The starting design is an 89-residue helical minibinder that rests against a mostly helical surface of its target, an HTH marR-type domain-containing protein from Micrococcales.

Target sequence: MSEIQSAPPAAAIAEADVPWLSDDEQRAWRAYLRGSRALEVILDAELQAVGVSLAEYELLSMLSEAPCLTMRMSKLADQTVQSRSRVTHTATRLQRRGWVERHPAPDDGRGIQLHLTDDGLAAVRFAARVHATGVQEHLIRQMDPALFRSLGDAMDKVRTHLLGEQPANYNP

Starting binder: MTRSEFASALLDPAIVDVAFETLERGAEQGPKTEDEVYELAREVYRRRLGEDPRADELLRLMGRILLRLMRRANPASMARVAAQWRRSR

Folding the sequences together gives this model.
């Protein structure tokens, strides 16, 4: 009776074929991955507690800072790093709530601008208190200010590598 | 009072306290109209800050905005958010 084949240990095969992170790199990578996901989940849940999703808040806050509270939908998608279909879906929900309006772009008969309504401005101003409190509680107060600034610098390097320079209206 | 002035009033933590408690109580009680939310906000304001007829326009705008938030609010997580806000005060 022949023995069942003795295959190499699966861990040894995976180890030979995988470009490993160092132990420190693996720990930092997992901390970033789980920490950033947990943060997004809690910030969304806290906004949902007061009737706004994180996706909705992102569009509203961009509009609230835009000239005349108005921005092209294509520019919103670019600046939030979201697909056009995702931004359109969120805009439809916000319009149904009376918080944004769609208007034809003045220079482009096919382009669509979103405008933040007075009700939308009030909604985002209240939601901003919830959101800022959550960011302070769950992220900023968990570290020294210098470490938080270093986190911003690190993520800015990644963003620049992946997305290039900021748009002209992003002016530090 | 315009809605942009209401947005500026929300810089005052005492007004935000009124809005949070009104939203929290409203999410449990289920008011259906702006006037019902206004009456709740007025009761909360009076208890927290005392009677002030000058606040009436602010409270009516709060009723409009909070009604729309309440339609989508999640009462199950509201206690944690309210406690977090109170700690930040």
């Amino acid at each position: 009776m022949s023995e069942i084949q003795s295959a190499p240990p699966a861990a040894a095969i995976a180890e030979a074929d995988v470009p490993w992170l160092s132990d420190d790199e693996q720990r930092a990578w997992r901390a970033y991955l789980r920490g950033s996901r947990a943060l997004e989940v809690i910030l969304d849940a806290e906004l949902q507690a007061v009737g706004v999703s994180l996706a909705e808040y992102e569009l509203l806050s961009m509009l609230s800072e835009a000239p005349c509270l108005t921005m092209r939908m294509s520019k919103l998608a670019d600046q939030t790093v979201q697909s056009r279909s995702r931004v359109t879906h969120t805009a439809t929900r916000l319009q149904r709530r009376g918080w944004v309006e769609r208007h034809p772009a003045p220079d482009d008969g096919r382009g669509i601008q979103l405008h933040l309504t007075d009700d939308g401005l009030a909604a985002v101003r209240f939601a901003a208190r919830v959101h800022a409190t959550g960011v302070q509680e769950h992220l900023i107060r968990q570290m020294d200010p210098a470490l938080f600034r270093s986190l911003g610098d690190a993520m800015d390097k990644v963003r620049t590598h992946l997305l290039g320079e900021q748009p002209a209206n992003y002016n530090p | 009072m315009t809605r942009s002035e209401f947005a500026s009033a929300l810089l005052d933590p005492a007004i935000v306290d009124v809005a949070f408690e009104t939203l929290e109580r409203g999410a449990e009680q289920g008011p259906k109209t702006e006037d019902e939310v206004y009456e709740l906000a007025r009761e909360v304001y009076r208890r927290r800050l005392g009677e002030d007829p000058r606040a009436d326009e602010l409270l009516r705008l709060m009723g409009r905005i909070l009604l729309r938030l309440m339609r989508r609010a999640n009462p199950a997580s509201m206690a944690r958010v309210a406690a977090q806000w109170r700690r930040s005060r």

Binder helices 1, 2 and 4 gather around the target helix that carries D119, A122, F126 and R129, while binder helix 5 reaches target E46, E137 and H138. All structures and binding effects described here are computed, not measured. Each design adds substitutions to the best binder so far, called the baseline.

## Design 1: R54D, R72E, S88R

Binder R72, in helix 4, lies against target G51 and R97, with R93 nearby. Binder R54 has no stable contact, and S88 grazes target T133. What do R54D, R72E and S88R do together?

Result: Predicted affinity is higher, and this becomes the baseline. E72 keeps the same packing partners, while D54 and R88 add no firm contact. Relief of repulsion from the target arginines is a plausible cause, though no substitution is tested alone.

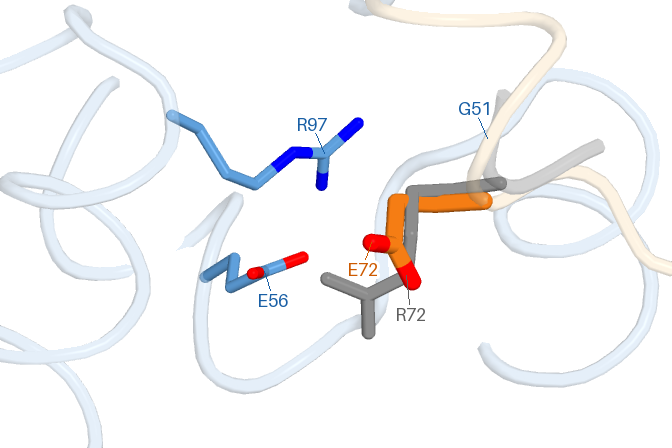
R72E beside target G51, E56 and R97, with the old side chain gray, the new one orange and target residues blue. Each close-up shows one of several predicted models, with close polar atoms joined by dashes; the discussion ignores those that don't recur across predictions.

## Design 2: R88W

Binder R88, near the chain's end, only brushes target T133. How does the aromatic replacement R88W fare?

Result: It is predicted to be neutral, so the baseline stays. W88 packs against target T133, Q136 and R141 and hydrogen-bonds to E137, yet these extra contacts bring no evident gain.

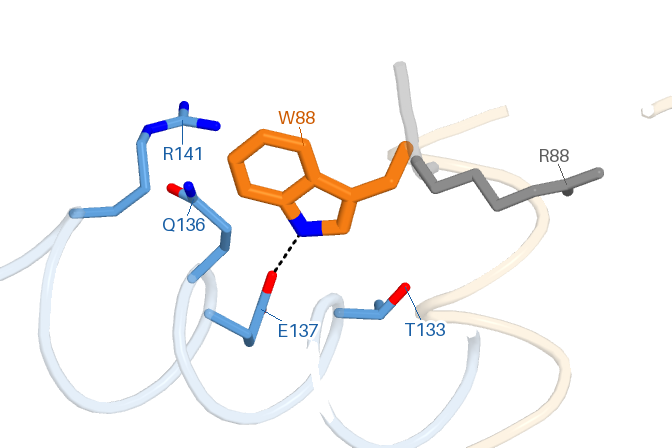
R88W with target T133, Q136, E137 and R141.

## Design 3: L11E, N74K, W85Y

Binder L11 makes a backbone hydrogen bond to target R129, loop residue N74 pairs backbones with target Q48, and binder W85 covers target R129 and V130. What follows from L11E, N74K and W85Y?

Result: The design scores far below the baseline and is set aside. No reliable binding arrangement emerges, so lost hydrophobic packing is only a possible explanation.

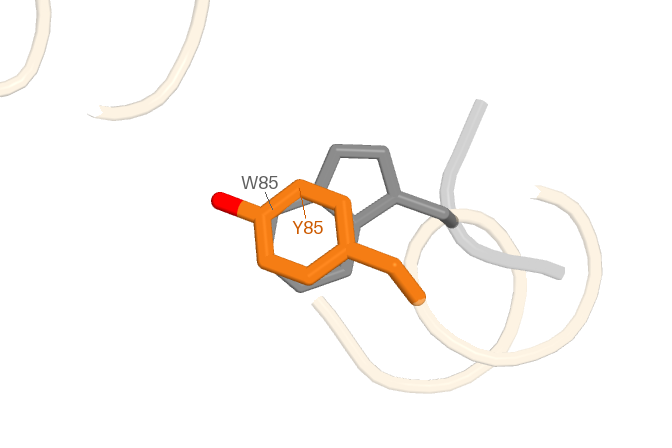
W85Y, with the baseline binder overlaid on the new model.

## Design 4: N74K, W85Y

Suppose binder L11 stays. How do N74K, beside target Q48, and W85Y, over target R129 and V130, fare as a pair?

Result: Predicted affinity is again far lower, with no dependable placement, and both are dropped. L11E is therefore not needed for the loss, though either remaining substitution could be responsible.

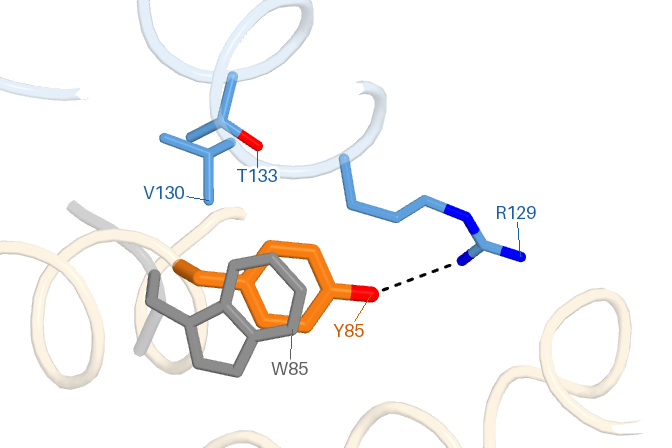
W85Y with target R129, V130 and T133.

## Design 5: S8D, V16Y

Binder S8, in helix 1, just reaches target R125, and V16, in helix 2, rests on target F126 and R129. What is the effect of S8D with V16Y?

Result: The pair is predicted to stabilize the complex and joins the baseline. D8 forms a salt bridge with target R125. Y16 retains valine's partners and adds a hydrogen bond to the backbone of target F126. Either or both may outweigh the contacts lost elsewhere, including some packing against target V130.

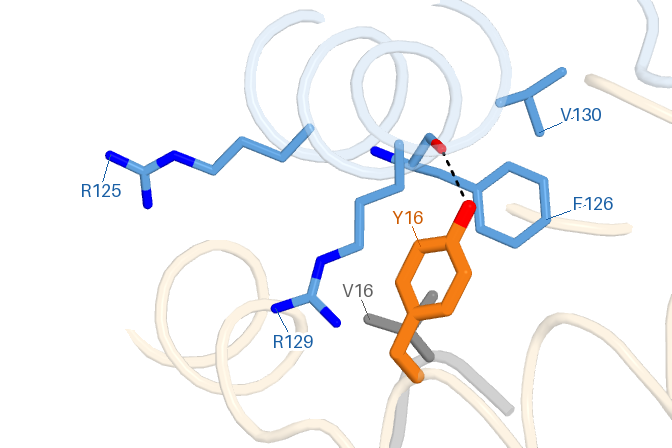
V16Y with target R125, F126, R129 and V130.

## Design 6: Q84S

Binder Q84, in helix 5, hydrogen-bonds to target E46 and H138 and leans on E137. What does shortening it with Q84S do?

Result: Predicted affinity is about the same, and Q84 stays. Serine hydrogen-bonds to target E137 instead, which may offset the bonds it gives up.

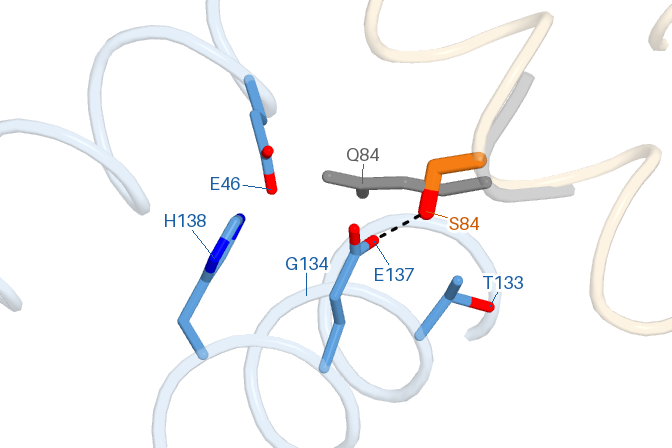
Q84S with target E46, T133, G134, E137 and H138.

## Design 7: L10G, A19Y, A73N

Binder L10 sits against target A122, and binder A19 against target F126. Loop residue A73 skims target Q48 through G51. How do L10G, A19Y and A73N compare with the baseline?

Result: They are predicted to be strongly deleterious and are discarded. The binder's position becomes uncertain. Glycine may loosen helix 1 and tyrosine may crowd target F126, but the effects cannot be separated.

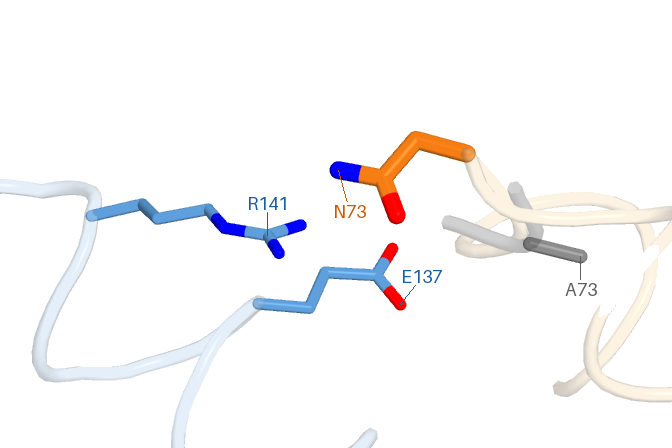
A73N with target E137 and R141, the baseline binder overlaid on the new model.

## Design 8: L10K, A73L

What happens when L10K replaces the leucine against target A122, and A73L enlarges the alanine near target Q48 through G51?

Result: This design scores far below the baseline, which stands. No trustworthy interface is available to inspect. Both designs that replace L10 fare poorly, consistent with a need for its hydrophobic side chain, but both also replace A73.

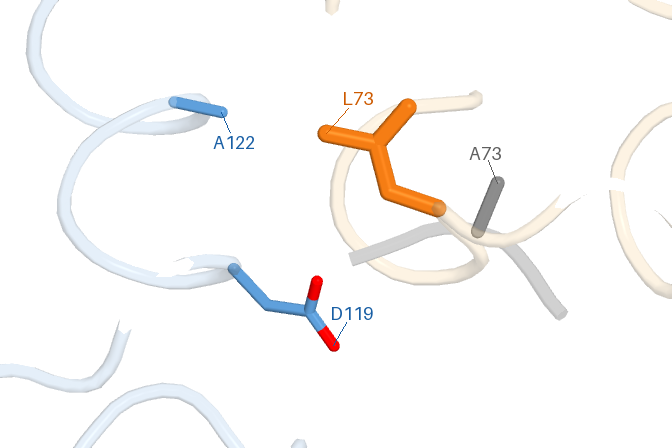
A73L with target D119 and A122, the baseline binder overlaid on the new model.

## Design 9: Y16H, R64Q, R80P

Binder Y16 engages target F126 and R129, and binder R64 forms a salt bridge with target D119. In helix 5, R80 pairs with target E46 and touches I42. What do Y16H, R64Q and R80P bring?

Result: They are predicted to destabilize the complex greatly and are not kept. The binding geometry is unresolved. Removing salt-bridging arginines, placing proline in a helix and shrinking the ring at position 16 could each contribute.

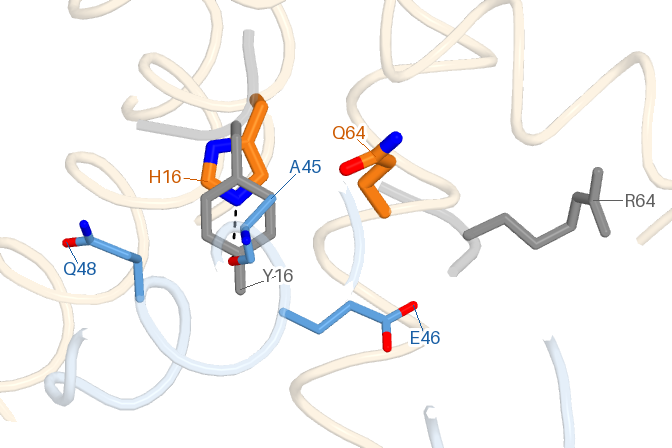
Y16H and R64Q with target A45, E46 and Q48, the baseline binder overlaid on the new model.

## Design 10: F20D, R64Y, E72S

Binder F20 contacts target F126, binder R64 pairs with target D119, and binder E72 meets target G51 and R97. Where do F20D, R64Y and E72S leave the design?

Result: Predicted affinity is much lower, with no credible docking, so the baseline holds. Aspartate in a hydrophobic cluster is a likely liability, as is losing the charge at position 64, though neither is isolated.

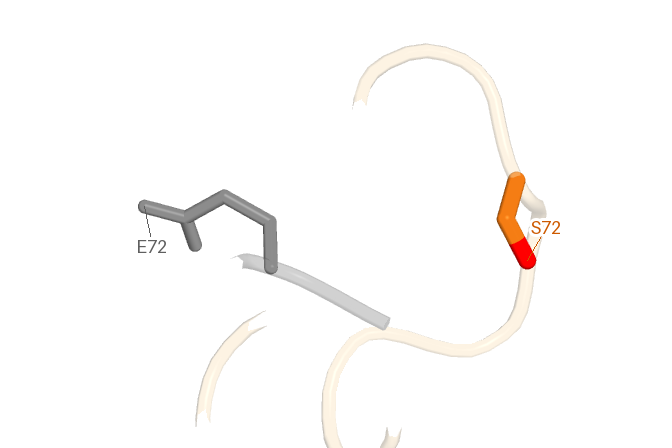
E72S, with the baseline binder overlaid on the new model.

## Design 11: I65V

Binder I65, in helix 4, fits against target D119 and A122. What comes of I65V, which makes the side chain one carbon smaller?

Result: The design scores far below the baseline, and I65 stays. The binder can no longer be placed reliably. Perhaps isoleucine's full length is needed to fill the space beside the small target A122.

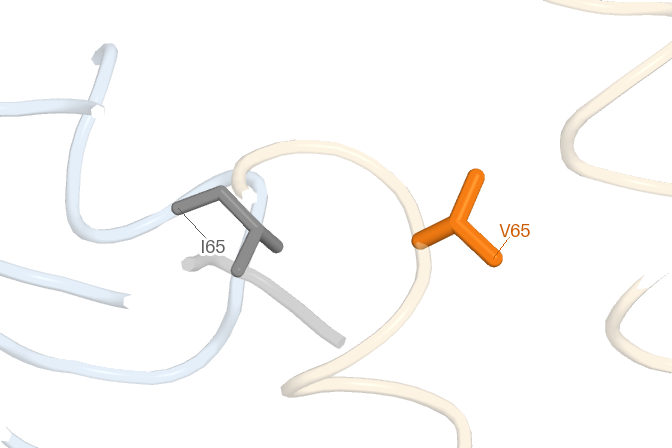
I65V, with the baseline binder overlaid on the new model.

## Design 12: S4R

Binder S4, early in helix 1, makes only glancing contact with target D118. How does S4R fare?

Result: It is predicted to be beneficial and enters the baseline. R4 forms a salt bridge with target D118 and packs against both D118 and L121, while binder R3 gives up its packing there. Arginine's reach and charge probably suit this acidic site.

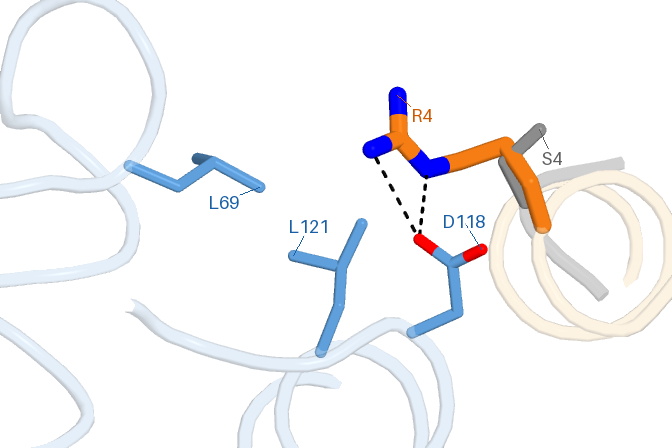
S4R with target L69, D118 and L121.

## Design 13: S77E

Binder S77, in helix 5, lies at the fringe of target A45, E46 and A49. What does S77E change?

Result: Predicted affinity is lower, so serine remains. E77 gains packing against target A45 and A49, but binder N74 loses its packing against target Q48. Repulsion from nearby target E46 may also count against glutamate.

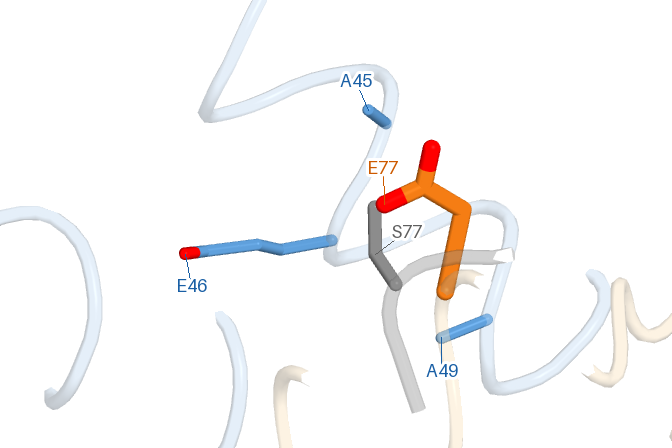
S77E with target A45, E46 and A49.

## Design 14: R64K, L66F, S77N

Binder R64 pairs with target D119, binder L66 touches target F126, and binder S77 borders target E46. What about R64K, L66F and S77N, which all preserve charge?

Result: The combination is predicted to be highly deleterious and is dropped. Without a well-defined complex the cause is unclear, though phenylalanine may overfill the space by target F126, and lysine may not reproduce arginine's geometry.

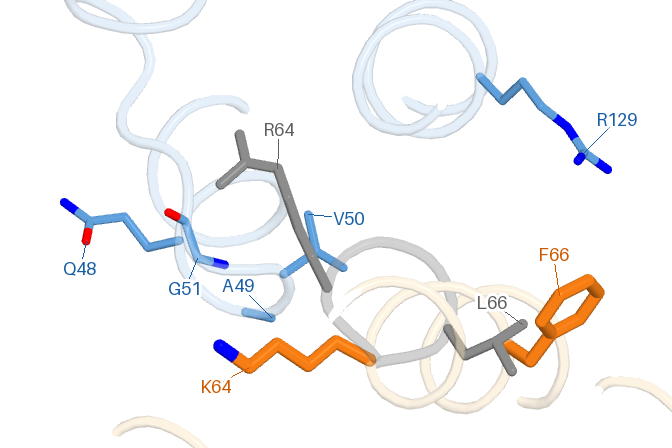
L66F and R64K with target Q48, A49, V50, G51 and R129, the baseline binder overlaid on the new model.

## Design 15: A7V

Binder A7, in helix 1, lies against target L121 and A122 and makes a backbone hydrogen bond to R125. What does A7V do?

Result: It is predicted to destabilize the complex severely, and A7 stays. V7 packs against target L121, A122 and R125, but binder D8 loses its salt bridge, and binder R4 and L10 lose packing against target D118 and A122, respectively. The branched side chain probably shifts helix 1.

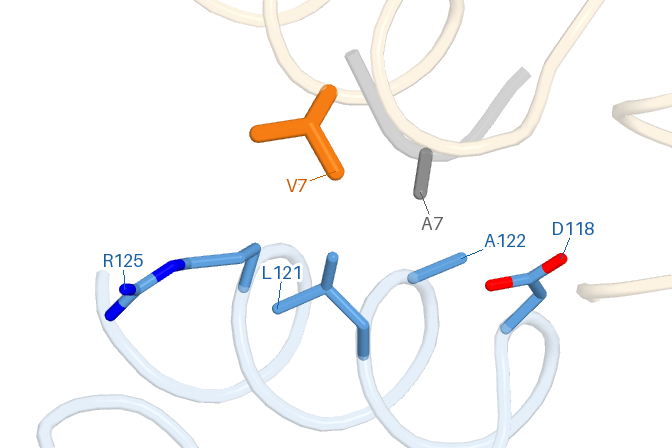
A7V with target D118, L121, A122 and R125.

## What the predictions favor

Design 12 is the best overall. It carries S4R, S8D, V16Y, R54D, R72E and S88R, and its predicted affinity is far higher than the starting design's.

Final binder: MTRREFADALLDPAIYDVAFETLERGAEQGPKTEDEVYELAREVYRRRLGEDPDADELLRLMGRILLRLMREANPASMARVAAQWRRRR

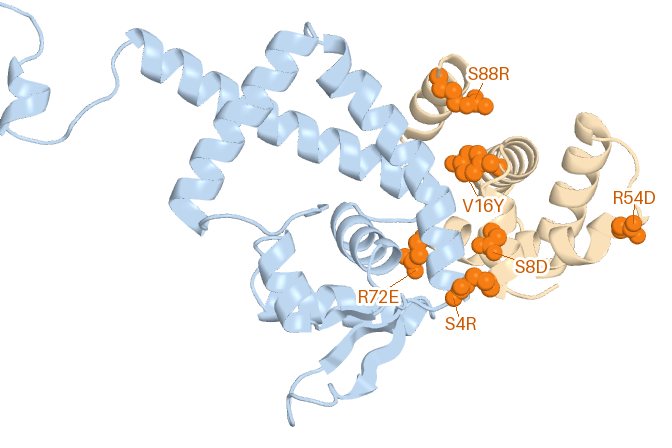
The final complex, with the target pale blue, the binder pale orange and side chains that differ from the start as orange spheres.

The predictions favor a closely fitted hydrophobic center over target A122 and F126. The clearest preferences are for alanine at binder position 7 and isoleucine at 65. Binder L10, Y16, A19, F20 and L66 also pack here, with W85 on target R129, although their support comes only from combined substitutions.

Around that center, the favored charges complement the target: binder R4 faces target D118, binder R3, R64 and R68 face target D119, and binder R80 faces target E46. Acidic binder D8 and E72 sit by target R125 and R97. Binder positions 84 and 88 tolerate the alternatives tried. The predictions argue against glutamate at binder position 77, against changing N74 and W85 together as tried here, and against resizing the side chains that meet target A122.